# Interface changes in a nanobody designed against a flavin-dependent oxidoreductase

A helix-borne aspartate, with an arginine close by, marked the binding site on the target, an LLM class flavin-dependent oxidoreductase from Actinomycetes. The binder was a 117-residue nanobody (VHH). All structures and shifts in binding were computed, and none was checked by experiment.

Target sequence: MKDVVTVPGSAQRPRLPITVGGQSPTLVRVAAELADAWNTHGPPGASDTEVLVITAEQNERLDRLAEAAGRDPASVRRSYTVFGPWDPRTGRHTYEEIFERFLAAGVSEFVLDWPGEAHLEEFERVAREVIPPPRTG

Starting binder sequence: QVQLQESGGGLVQPGGSLRLSCAASGFSLSGYRFRWYRQAPGEEREFVAFISGYDIAMNYADSVKGRFTISRDNGKNTLYLQMNSLKPEDTAVYFCVARKNGERSSWGQGTQVTVSS

Modelled complex:
């Protein structure tokens, strides 16, 4: 007889990564307590300044809620979907500006729309020249 | 790694003012977000104030709104908490806390503020 007690999870089962998207205080709390990432595209109808400020405030709250839940706040990725008043295709903001401002607001990951042919050259330049390389540190 | 040293605490009469400083070493502060916390004897640590990277946003606990102002001076690599109209209930050890994206929070050692006649 094979008298081997198999330890449960002898090969760790991969956990399904969970991304929570949304603006409400409840969704931010759920993200802080349970998620692997939180994603936002800003509140509907907000100005570009308001999106930036609200995103910074939500990231701060997420940091505190994660810490209160006993989690490292770095374990929750902070993702911004570039949208609306910050869409660089309108000409109001460059990709460089978006990345700099939202990194400062606590975002570390960006979701970008495919730009269509009229804007593809700028998008390819950004992908090559502007997005920072991974930290080698 | 960021190292933080608070200063500026002390004894002050009710209605008085103090400015706390939090000096950072090792890195430029402009991209970091900062919080001030305080802890009174026998109490849990309490959020006081927040400033985001590049001063995009600031937020305050209701108990200090209109009396306290968080700011930073990147040239001096120093975070500040200006505390006006101080009350006895503001008596606490005050801590500055720094965080950069992808990193754990770093805490200072604290500075004592005592508001008493």
């Amino acid at each position: 007889m094979k008298d081997v007690v198999t330890v449960p999870g002898s090969a760790q089962r991969p956990r399904l990564p969970i991304t929570v998207g949304g603006q409400s205080p409840t969704l931010v709390r759920v993200a802080a307590e349970l998620a692997d990432a939180w994603n936002t595209h800003g509140p509907p109808g907000a100005s570009d300044t308001e999106v930036l400020v609200i995103t910074a405030e939500q990231n701060e709250r997420l940091d505190r809620l994660a810490e209160a839940a006993g989690r490292d706040p770095a374990s929750v990725r902070r993702s911004y979907t570039v949208f609306g008043p910050w869409d660089p295709r309108t000409g109001r903001h460059t990709y460089e500006e978006i990345f700099e401002r939202f990194l400062a607001a606590g975002v570390s990951e960006f979701v970008l729309d495919w730009p269509g042919e009229a804007h593809l050259e700028e998008f390819e330049r950004v992908a090559r020249e502007v997005i920072p390389p991974p930290r080698t540190g | 790694q960021v190292q933080l040293q608070e200063s500026g605490g002390g004894l002050v009469q009710p209605g008085g003012s103090l400015r706390l400083s939090c000096a950072a070493s090792g890195f430029s502060l402009s991209g970091y977000r900062f919080r001030w916390y305080r802890q009174a004897p026998g109490e849990e640590r309490e959020f006081v104030a927040f400033i985001s990277g590049y001063d995009i946003a600031m937020n305050y606990a209701d108990s200090v709104k209109g009396r306290f102002t968080i700011s930073r001076d990147n040239g001096k690599n120093t975070l500040y908490l200006q505390m006006n109209s101080l009350k006895p209930e503001d008596t606490a050890v005050y801590f500055c806390v720094a965080r950069k994206n992808g990193e754990r929070s770093s805490w200072g050692q604290g500075t004592q503020v005592t508001v008493s006649s």

Residues were numbered sequentially along each chain, without an antibody numbering scheme. Each mutant was built from and compared with the incumbent, the best design up to that point.

## CDR1 and CDR3 around target Asp63

The Arg33Gln and Lys100Tyr mutant showed a loss of predicted affinity. In CDR1, Arg33 had formed a salt bridge with target Asp63 while lying near the like charge of target Arg78, whereas the neutral glutamine only grazed Asp63. In CDR3, Lys100 had lacked a stable partner, and the tyrosine lay against target Arg135. Binder Arg35 moved its salt bridge from target Glu67 to Asp63, and binder Tyr37 and Tyr54 gained hydrogen bonds to target Glu67 and Glu100, respectively. The new contacts apparently did not offset those lost, and the starting design remained the incumbent.

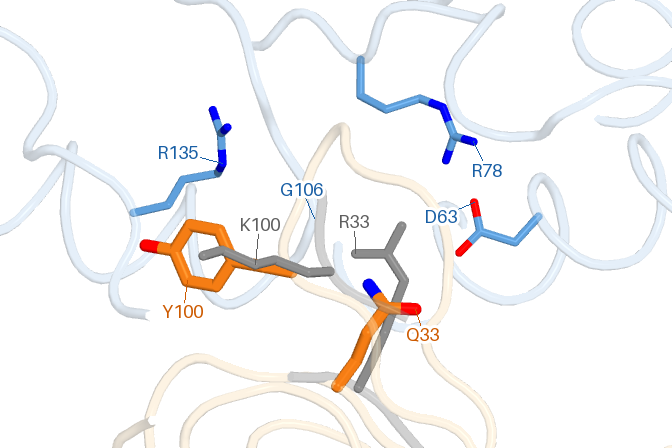
Arg33Gln and Lys100Tyr are shown with target Asp63, Arg78, Gly106 and Arg135, with old side chains in gray, new ones in orange and target residues in blue. These views use one predicted model apiece and draw its polar contacts as dashes; the text follows the consensus of the predictions, so the two can differ.

When Arg33Pro and Arg104Pro were applied, predicted binding went down sharply. Arg33 had paired with target Asp63, and Arg104 of CDR3 had only brushed target Asp72. The mutant could not be placed reliably on the target, so no new contacts could be read. Proline restricts the backbone and lacks an amide hydrogen, which may have distorted either loop.

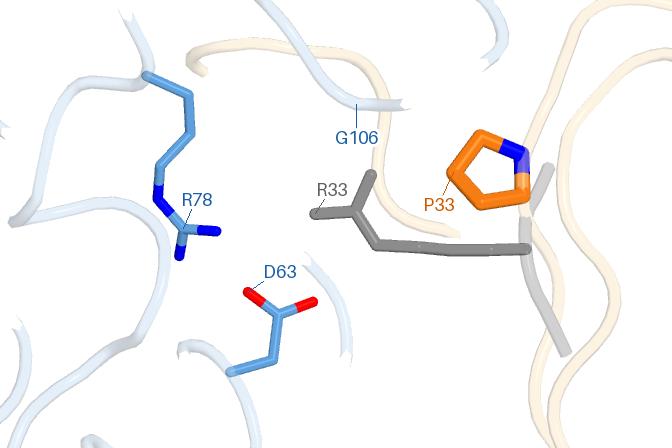
Arg33Pro is shown with target Asp63, Arg78 and Gly106.

The binder was next modified through Arg33Asn and Arg104Pro, and its predicted affinity fell. The short asparagine gave up the salt bridge to target Asp63 for a marginal contact with target Ala104, and Pro104 had no lasting partner. In CDR3, Asn101 lost its hydrogen bond to the backbone of target Leu103, as did Ser105 to target Glu67. New bonds from binder Arg35 to Asp63 and Tyr37 to Glu67 seemingly failed to compensate.

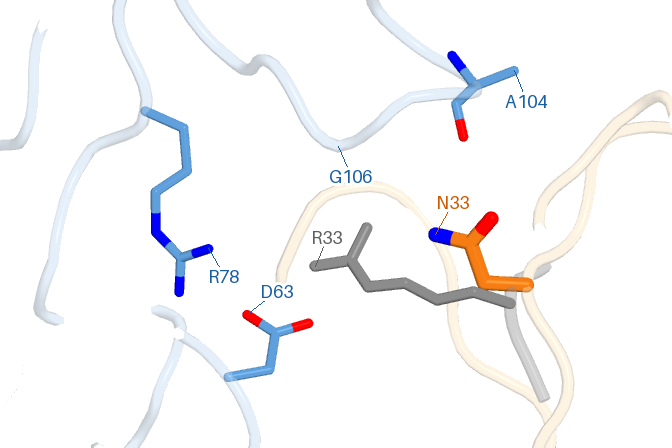
Arg33Asn is shown with target Asp63, Arg78, Ala104 and Gly106.

## CDR2 and CDR3 beside target Leu103 and Ala104

The Ala57Trp and Asn101Trp mutant gave a large loss of predicted affinity. Ala57 of CDR2 had rested on target Val53, while Asn101 had hydrogen-bonded to the backbone of target Leu103 and Val107 and touched Gly106. No dependable model of the new complex emerged. One or both indole rings may have been too large for positions so close to the target surface.

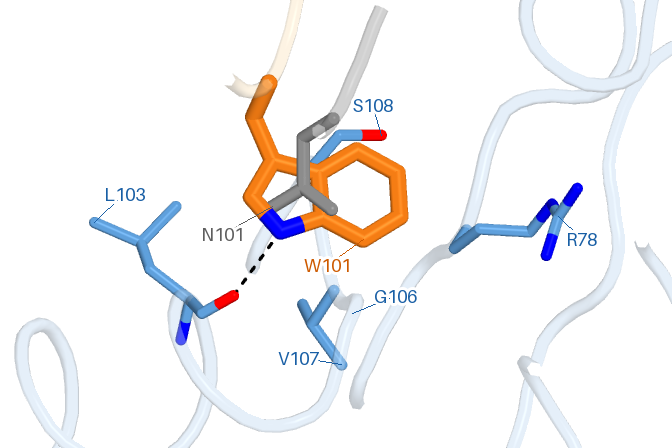
Asn101Trp is shown with target Arg78, Leu103, Gly106, Val107 and Ser108.

With Tyr54Leu and Gly102Asn applied, predicted binding went up. In CDR2, Leu54 kept the tyrosine's contact with target Ala104 and added target Glu100. In CDR3, Gly102 had scarcely reached target Ala74, whereas the asparagine supplied an amide that hydrogen-bonded to target Ser108. Binder Tyr37 also bonded to target Glu67, although binder Asn101 lost its bond to target Leu103 and its contact with Gly106. Either the leucine's fit or the new polar contacts could have contributed, and this mutant became the incumbent.

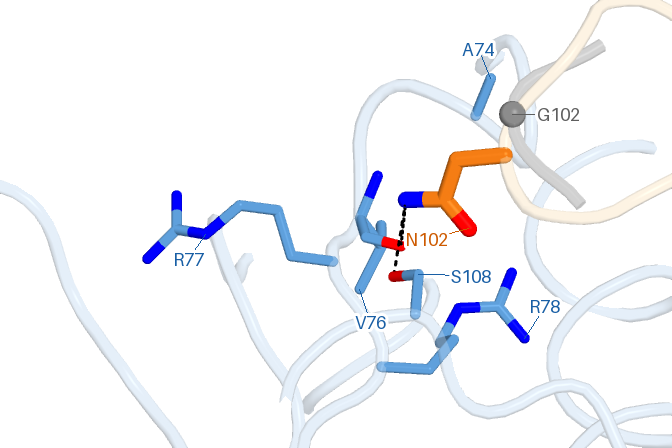
Gly102Asn is shown with target Ala74, Val76, Arg77, Arg78 and Ser108.

Lys100Tyr and Asn101Gly were then introduced, and predicted affinity rose. Where the lysine had been unengaged, the tyrosine ring settled against target Leu103, a suitable nonpolar partner. Position 101 touched the target only lightly before and after, but glycine's flexibility may have helped the loop adjust. Binder Asn102 switched its hydrogen bond from target Ser108 to the backbone of Ala74, binder Leu54 reached target Arg101, and binder Arg104 formed a salt bridge with target Asp72. Both changes were carried forward.

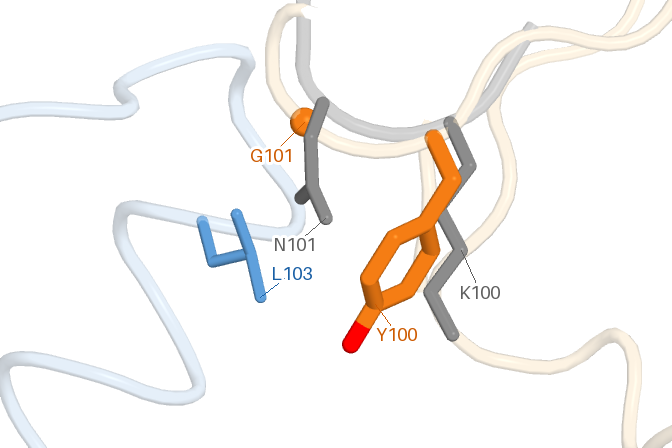
Asn101Gly and Lys100Tyr are shown with target Leu103.

## CDR1 and CDR2 across the target helices

The Arg33Tyr and Ile56Val mutant showed a large loss of predicted affinity. Tyr33 leaned on target Glu60 in place of the salt bridge to Asp63. In CDR2, Ile56 had spanned a hydrophobic patch between helices, formed by target Leu52, Val53, Ala104 and Ala105. Valine, one carbon smaller, reached only Leu52 and Val53. Incomplete filling of this patch was a plausible cause, although it could not be separated from the effect of the ring at position 33.

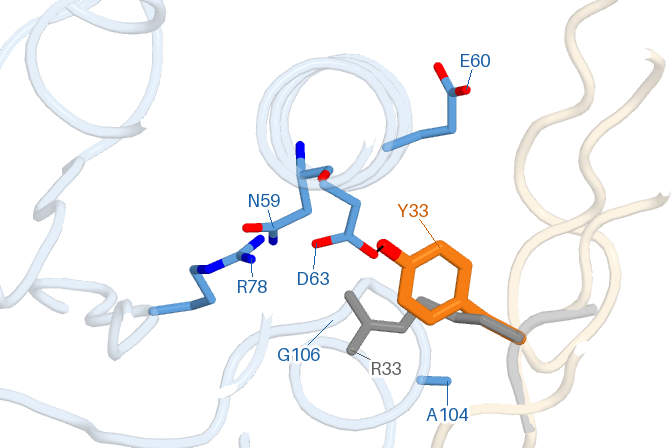
Arg33Tyr is shown with target Glu60, Asp63, Arg78 and their neighbors.

When Gly31Leu and Arg33Gln were applied, predicted binding increased. Gly31 had only skimmed target Ala104, whereas the leucine gave CDR1 a side chain to lay against target Glu100, which binder Leu54 no longer contacted. Gln33 surrendered the salt bridge to target Asp63 but also removed a positive charge from beside target Arg78. Binder Arg35 traded target Glu67 for Glu60, coming near the like charge of target Arg64, to which binder Tyr37 gained a hydrogen bond.

This mutant became the incumbent. Binder Arg35 and Arg99 both paired with Asp63 in it, so a further cation may have been dispensable. Arg33Gln had earlier accompanied a predicted loss, which suggested either that its effect depended on its surroundings or that Leu31 outweighed its cost.

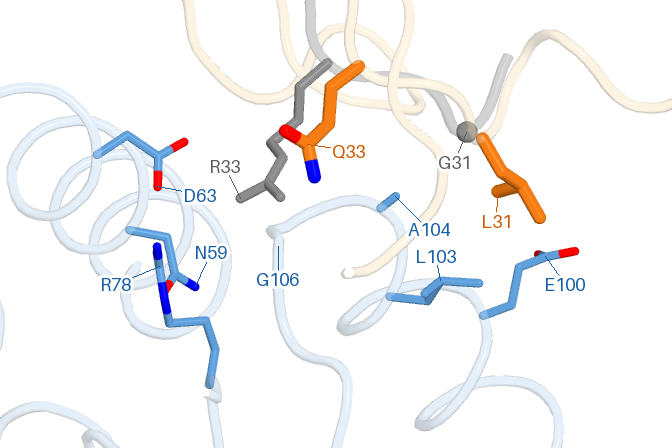
Arg33Gln and Gly31Leu are shown with target residues including Asp63, Arg78, Glu100, Ala104 and Gly106.

The binder was then altered through Gln33Lys and Ile56Phe, and its predicted affinity fell steeply. Lysine restored the salt bridge to target Asp63, along with the unfavorable proximity to Arg78. Ile56 had nestled among target Leu52, Val53, Ala56, Ala104 and Ala105, of which phenylalanine retained only Val53. Together with the valine mutant, this suggested that the patch required a particular shape as well as hydrophobicity, though position 33 had changed in both cases.

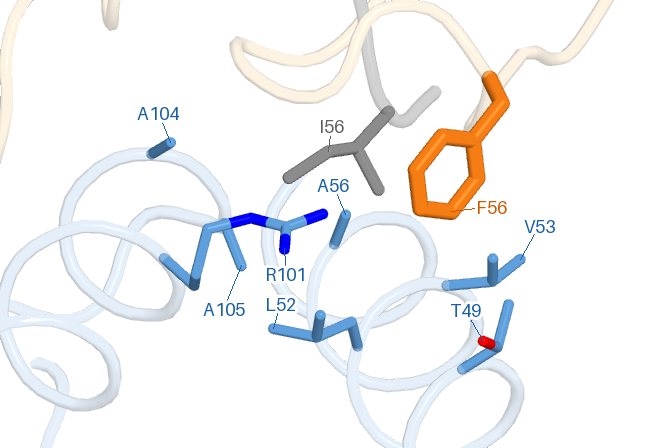
Ile56Phe is shown with target residues including Leu52, Val53, Ala56, Ala104 and Ala105.

The Gly53Tyr and Leu54Trp mutant suffered a large loss of predicted affinity. Gly53 of CDR2 had made a main-chain hydrogen bond with the backbone of target Ala104, while Leu54 had covered target Arg101 and Ala104. The mutant's position on the target was too uncertain to interpret. Backbone pairing demands a close approach, which the large aromatic side chains probably obstructed.

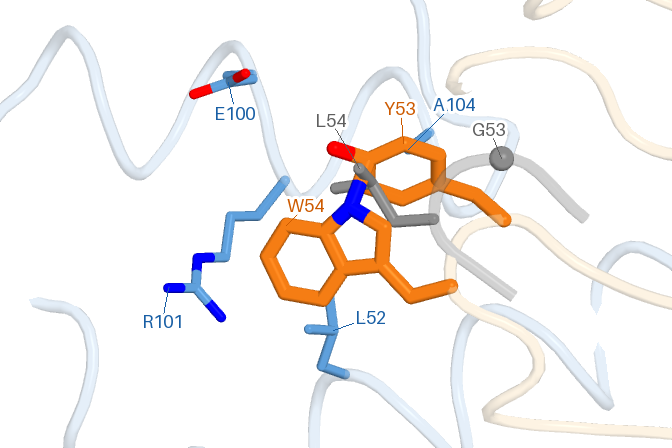
Leu54Trp and Gly53Tyr are shown with target Leu52, Glu100, Arg101 and Ala104.

## The flanks of CDR1 and the CDR3 loop

With Ser28Thr and Phe34Met applied, predicted binding stayed about flat. Neither CDR1 position engaged the target consistently before or after, and each kept its broad character, polar at 28 and hydrophobic at 34. The incumbent was retained.

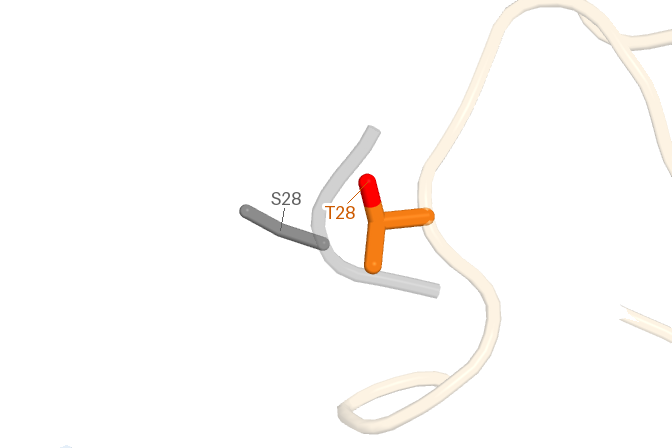
Ser28Thr is shown with no target residue near enough to be drawn.

CDR3 was modified through Tyr100Ile and Gly101Met, and predicted affinity held roughly steady. Isoleucine preserved the tyrosine's contact with target Leu103. Methionine lay across target Leu103 and Ser108, where glycine had hardly made contact. Binder Leu31 also reached Leu103, and binder Asn102 regained its hydrogen bond to Ser108. The added contacts brought no clear benefit and the changes were not kept, but this surface appeared to tolerate different nonpolar side chains.

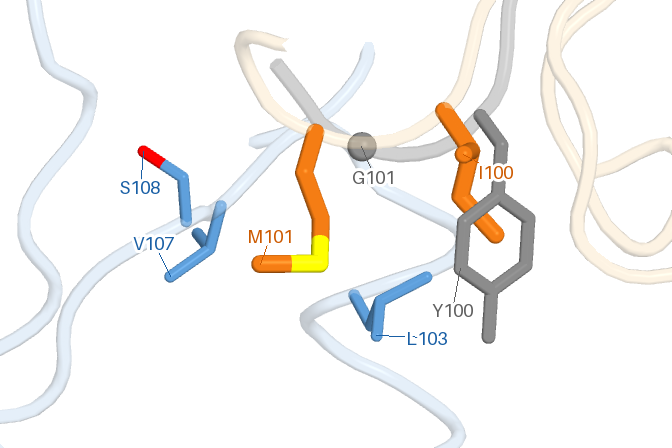
Tyr100Ile and Gly101Met are shown with target Leu103, Val107 and Ser108.

## CDR2 and its neighbors near target Ala56 and Glu60

The Gln33Arg and Ser52Asp mutant gave a loss of predicted affinity. Arginine again bridged to target Asp63 near Arg78, and it also pressed on target Gly106. Ser52 of CDR2 had been in slight contact with target Ala104, whereas the aspartate sat against target Ala56, which offered nothing to balance its charge. Binder Leu31 gained contact with Ala104, but binder Ile56 lost both Ala104 and Ala105, so disturbance of the hydrophobic patch may have outweighed the restored salt bridge.

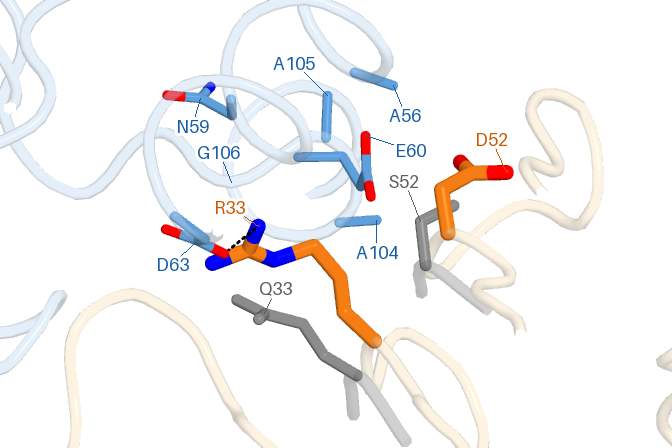
Gln33Arg and Ser52Asp are shown with target residues including Ala56, Asp63, Ala104, Ala105 and Gly106.

When Leu54Phe and Arg99Lys were applied, predicted binding went down. Phenylalanine kept the leucine's contacts with target Arg101 and Ala104 and added Glu100. In CDR3, Lys99 paired with target Asp63 near Arg78, as the arginine had. These local contacts did not explain the decline. Farther away, binder Arg35 lost its salt bridge to target Glu60 and binder Tyr37 its hydrogen bond to target Arg64, which may have mattered, although the repulsion between Arg35 and Arg64 was also relieved.

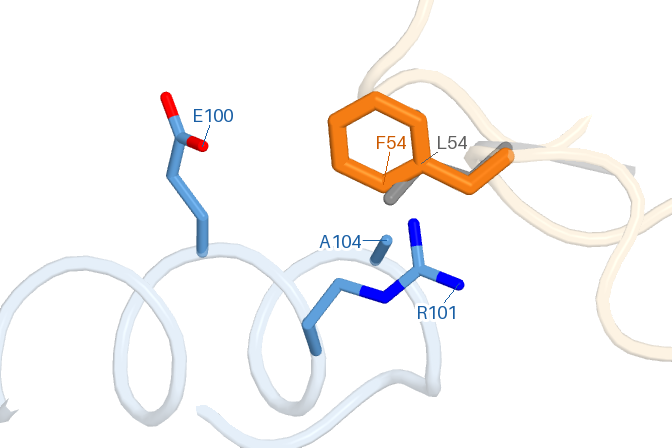
Leu54Phe is shown with target Glu100, Arg101 and Ala104.

Leu31Ile and Ser52Thr were introduced next, and predicted affinity fell. Position 31 shifted from target Glu100 to Leu103 and Ala104. Thr52, like the serine, made only glancing contact, now with target Ala56 as well as Ala104. Both new side chains branch next to the backbone and may have strained their loops, but the contacts gave no clear cause.

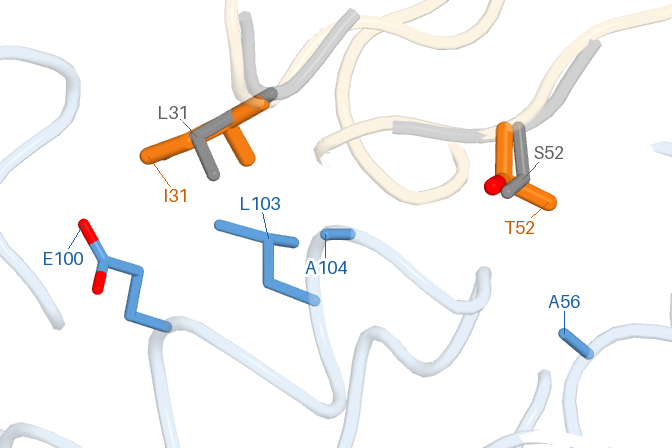
Leu31Ile and Ser52Thr are shown with target Ala56, Glu100, Leu103 and Ala104.

The Ala57Gly and Arg104Pro mutant lost predicted affinity. Glycine removed the methyl group that had rested on target Ala56, while binder position 104 had no stable contact in either form. The bonds from binder Arg35 to target Glu60 and from binder Tyr37 to target Arg64 again disappeared. Lost packing or altered backbone flexibility in either loop could have been responsible.

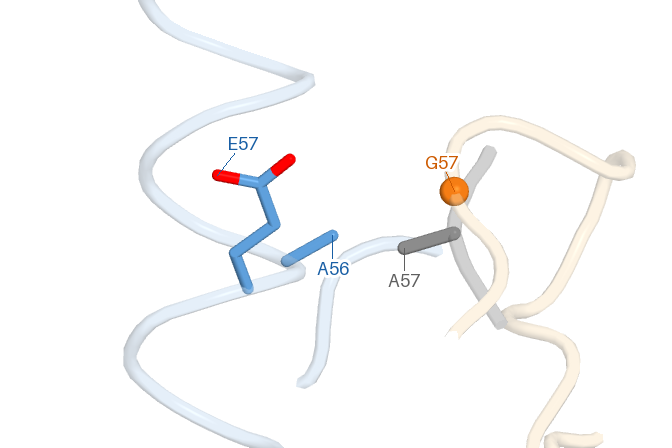
Ala57Gly is shown with target Ala56 and Glu57.

With Phe50Tyr and Asn59His applied to CDR2, predicted binding stayed about level. Either ring at position 50 lay against target Glu60. Binder Asn59 had hydrogen-bonded to Glu60, whereas histidine still touched that residue but bonded to target Arg64. The bonds from binder Arg35 to Glu60 and Tyr37 to Arg64 were lost here too, so either they were not essential or the histidine compensated. The incumbent was unchanged.

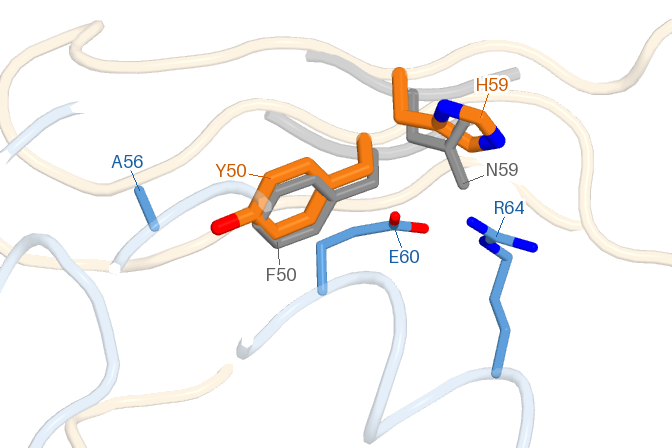
Asn59His and Phe50Tyr are shown with target Ala56, Glu60 and Arg64.

## The whole interface

The best design carried Gly31Leu, Arg33Gln, Tyr54Leu, Lys100Tyr, Asn101Gly and Gly102Asn. It was predicted to bind far better than the starting design, and its interface was modelled with confidence.

Final binder sequence: QVQLQESGGGLVQPGGSLRLSCAASGFSLSLYQFRWYRQAPGEEREFVAFISGLDIAMNYADSVKGRFTISRDNGKNTLYLQMNSLKPEDTAVYFCVARYGNERSSWGQGTQVTVSS

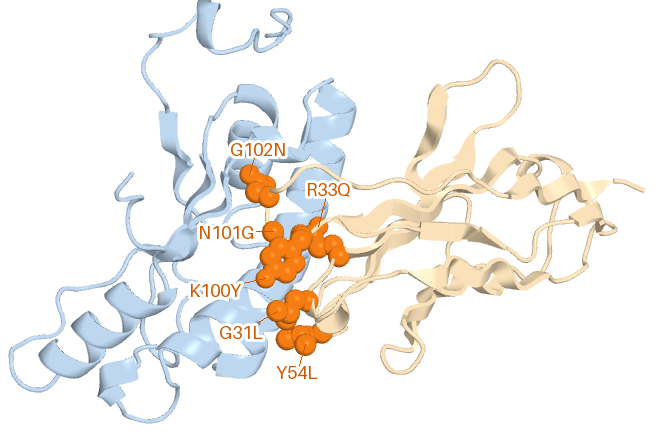
The final complex is shown with the target in pale blue, the binder in pale orange and side chains that differ from the start as orange spheres.

Because changes were always made in pairs, preferences at single positions remained inferences. On the nonpolar side of the site, the predictions favored a close-fitting CDR2: isoleucine at 56 in the patch between the target helices, glycine at 53 against the backbone of target Ala104, leucine at 54 and alanine at 57. They also favored leucine at 31 beside target Glu100, an aromatic or aliphatic side chain at 100 on target Leu103, and a hydrogen-bonding asparagine at 102 near target Ala74.

On the charged side, the favored design met target Asp63 with binder Arg35 and Arg99, leaving a neutral glutamine at 33. Binder Arg35, Phe50 and Asn59 engaged target Glu60, framework Tyr37 bonded to target Arg64 and Glu67, and framework Phe47 rested on Arg64. The predictions disfavored mutants with proline at 33 or 104, aromatic replacements at 33, 53, 54, 56 or 57, tryptophan at 101, smaller side chains at 56 or 57, and aspartate or threonine at 52. Overall, they favored a close fit between the helices over added bulk or extra positive charge near target Asp63.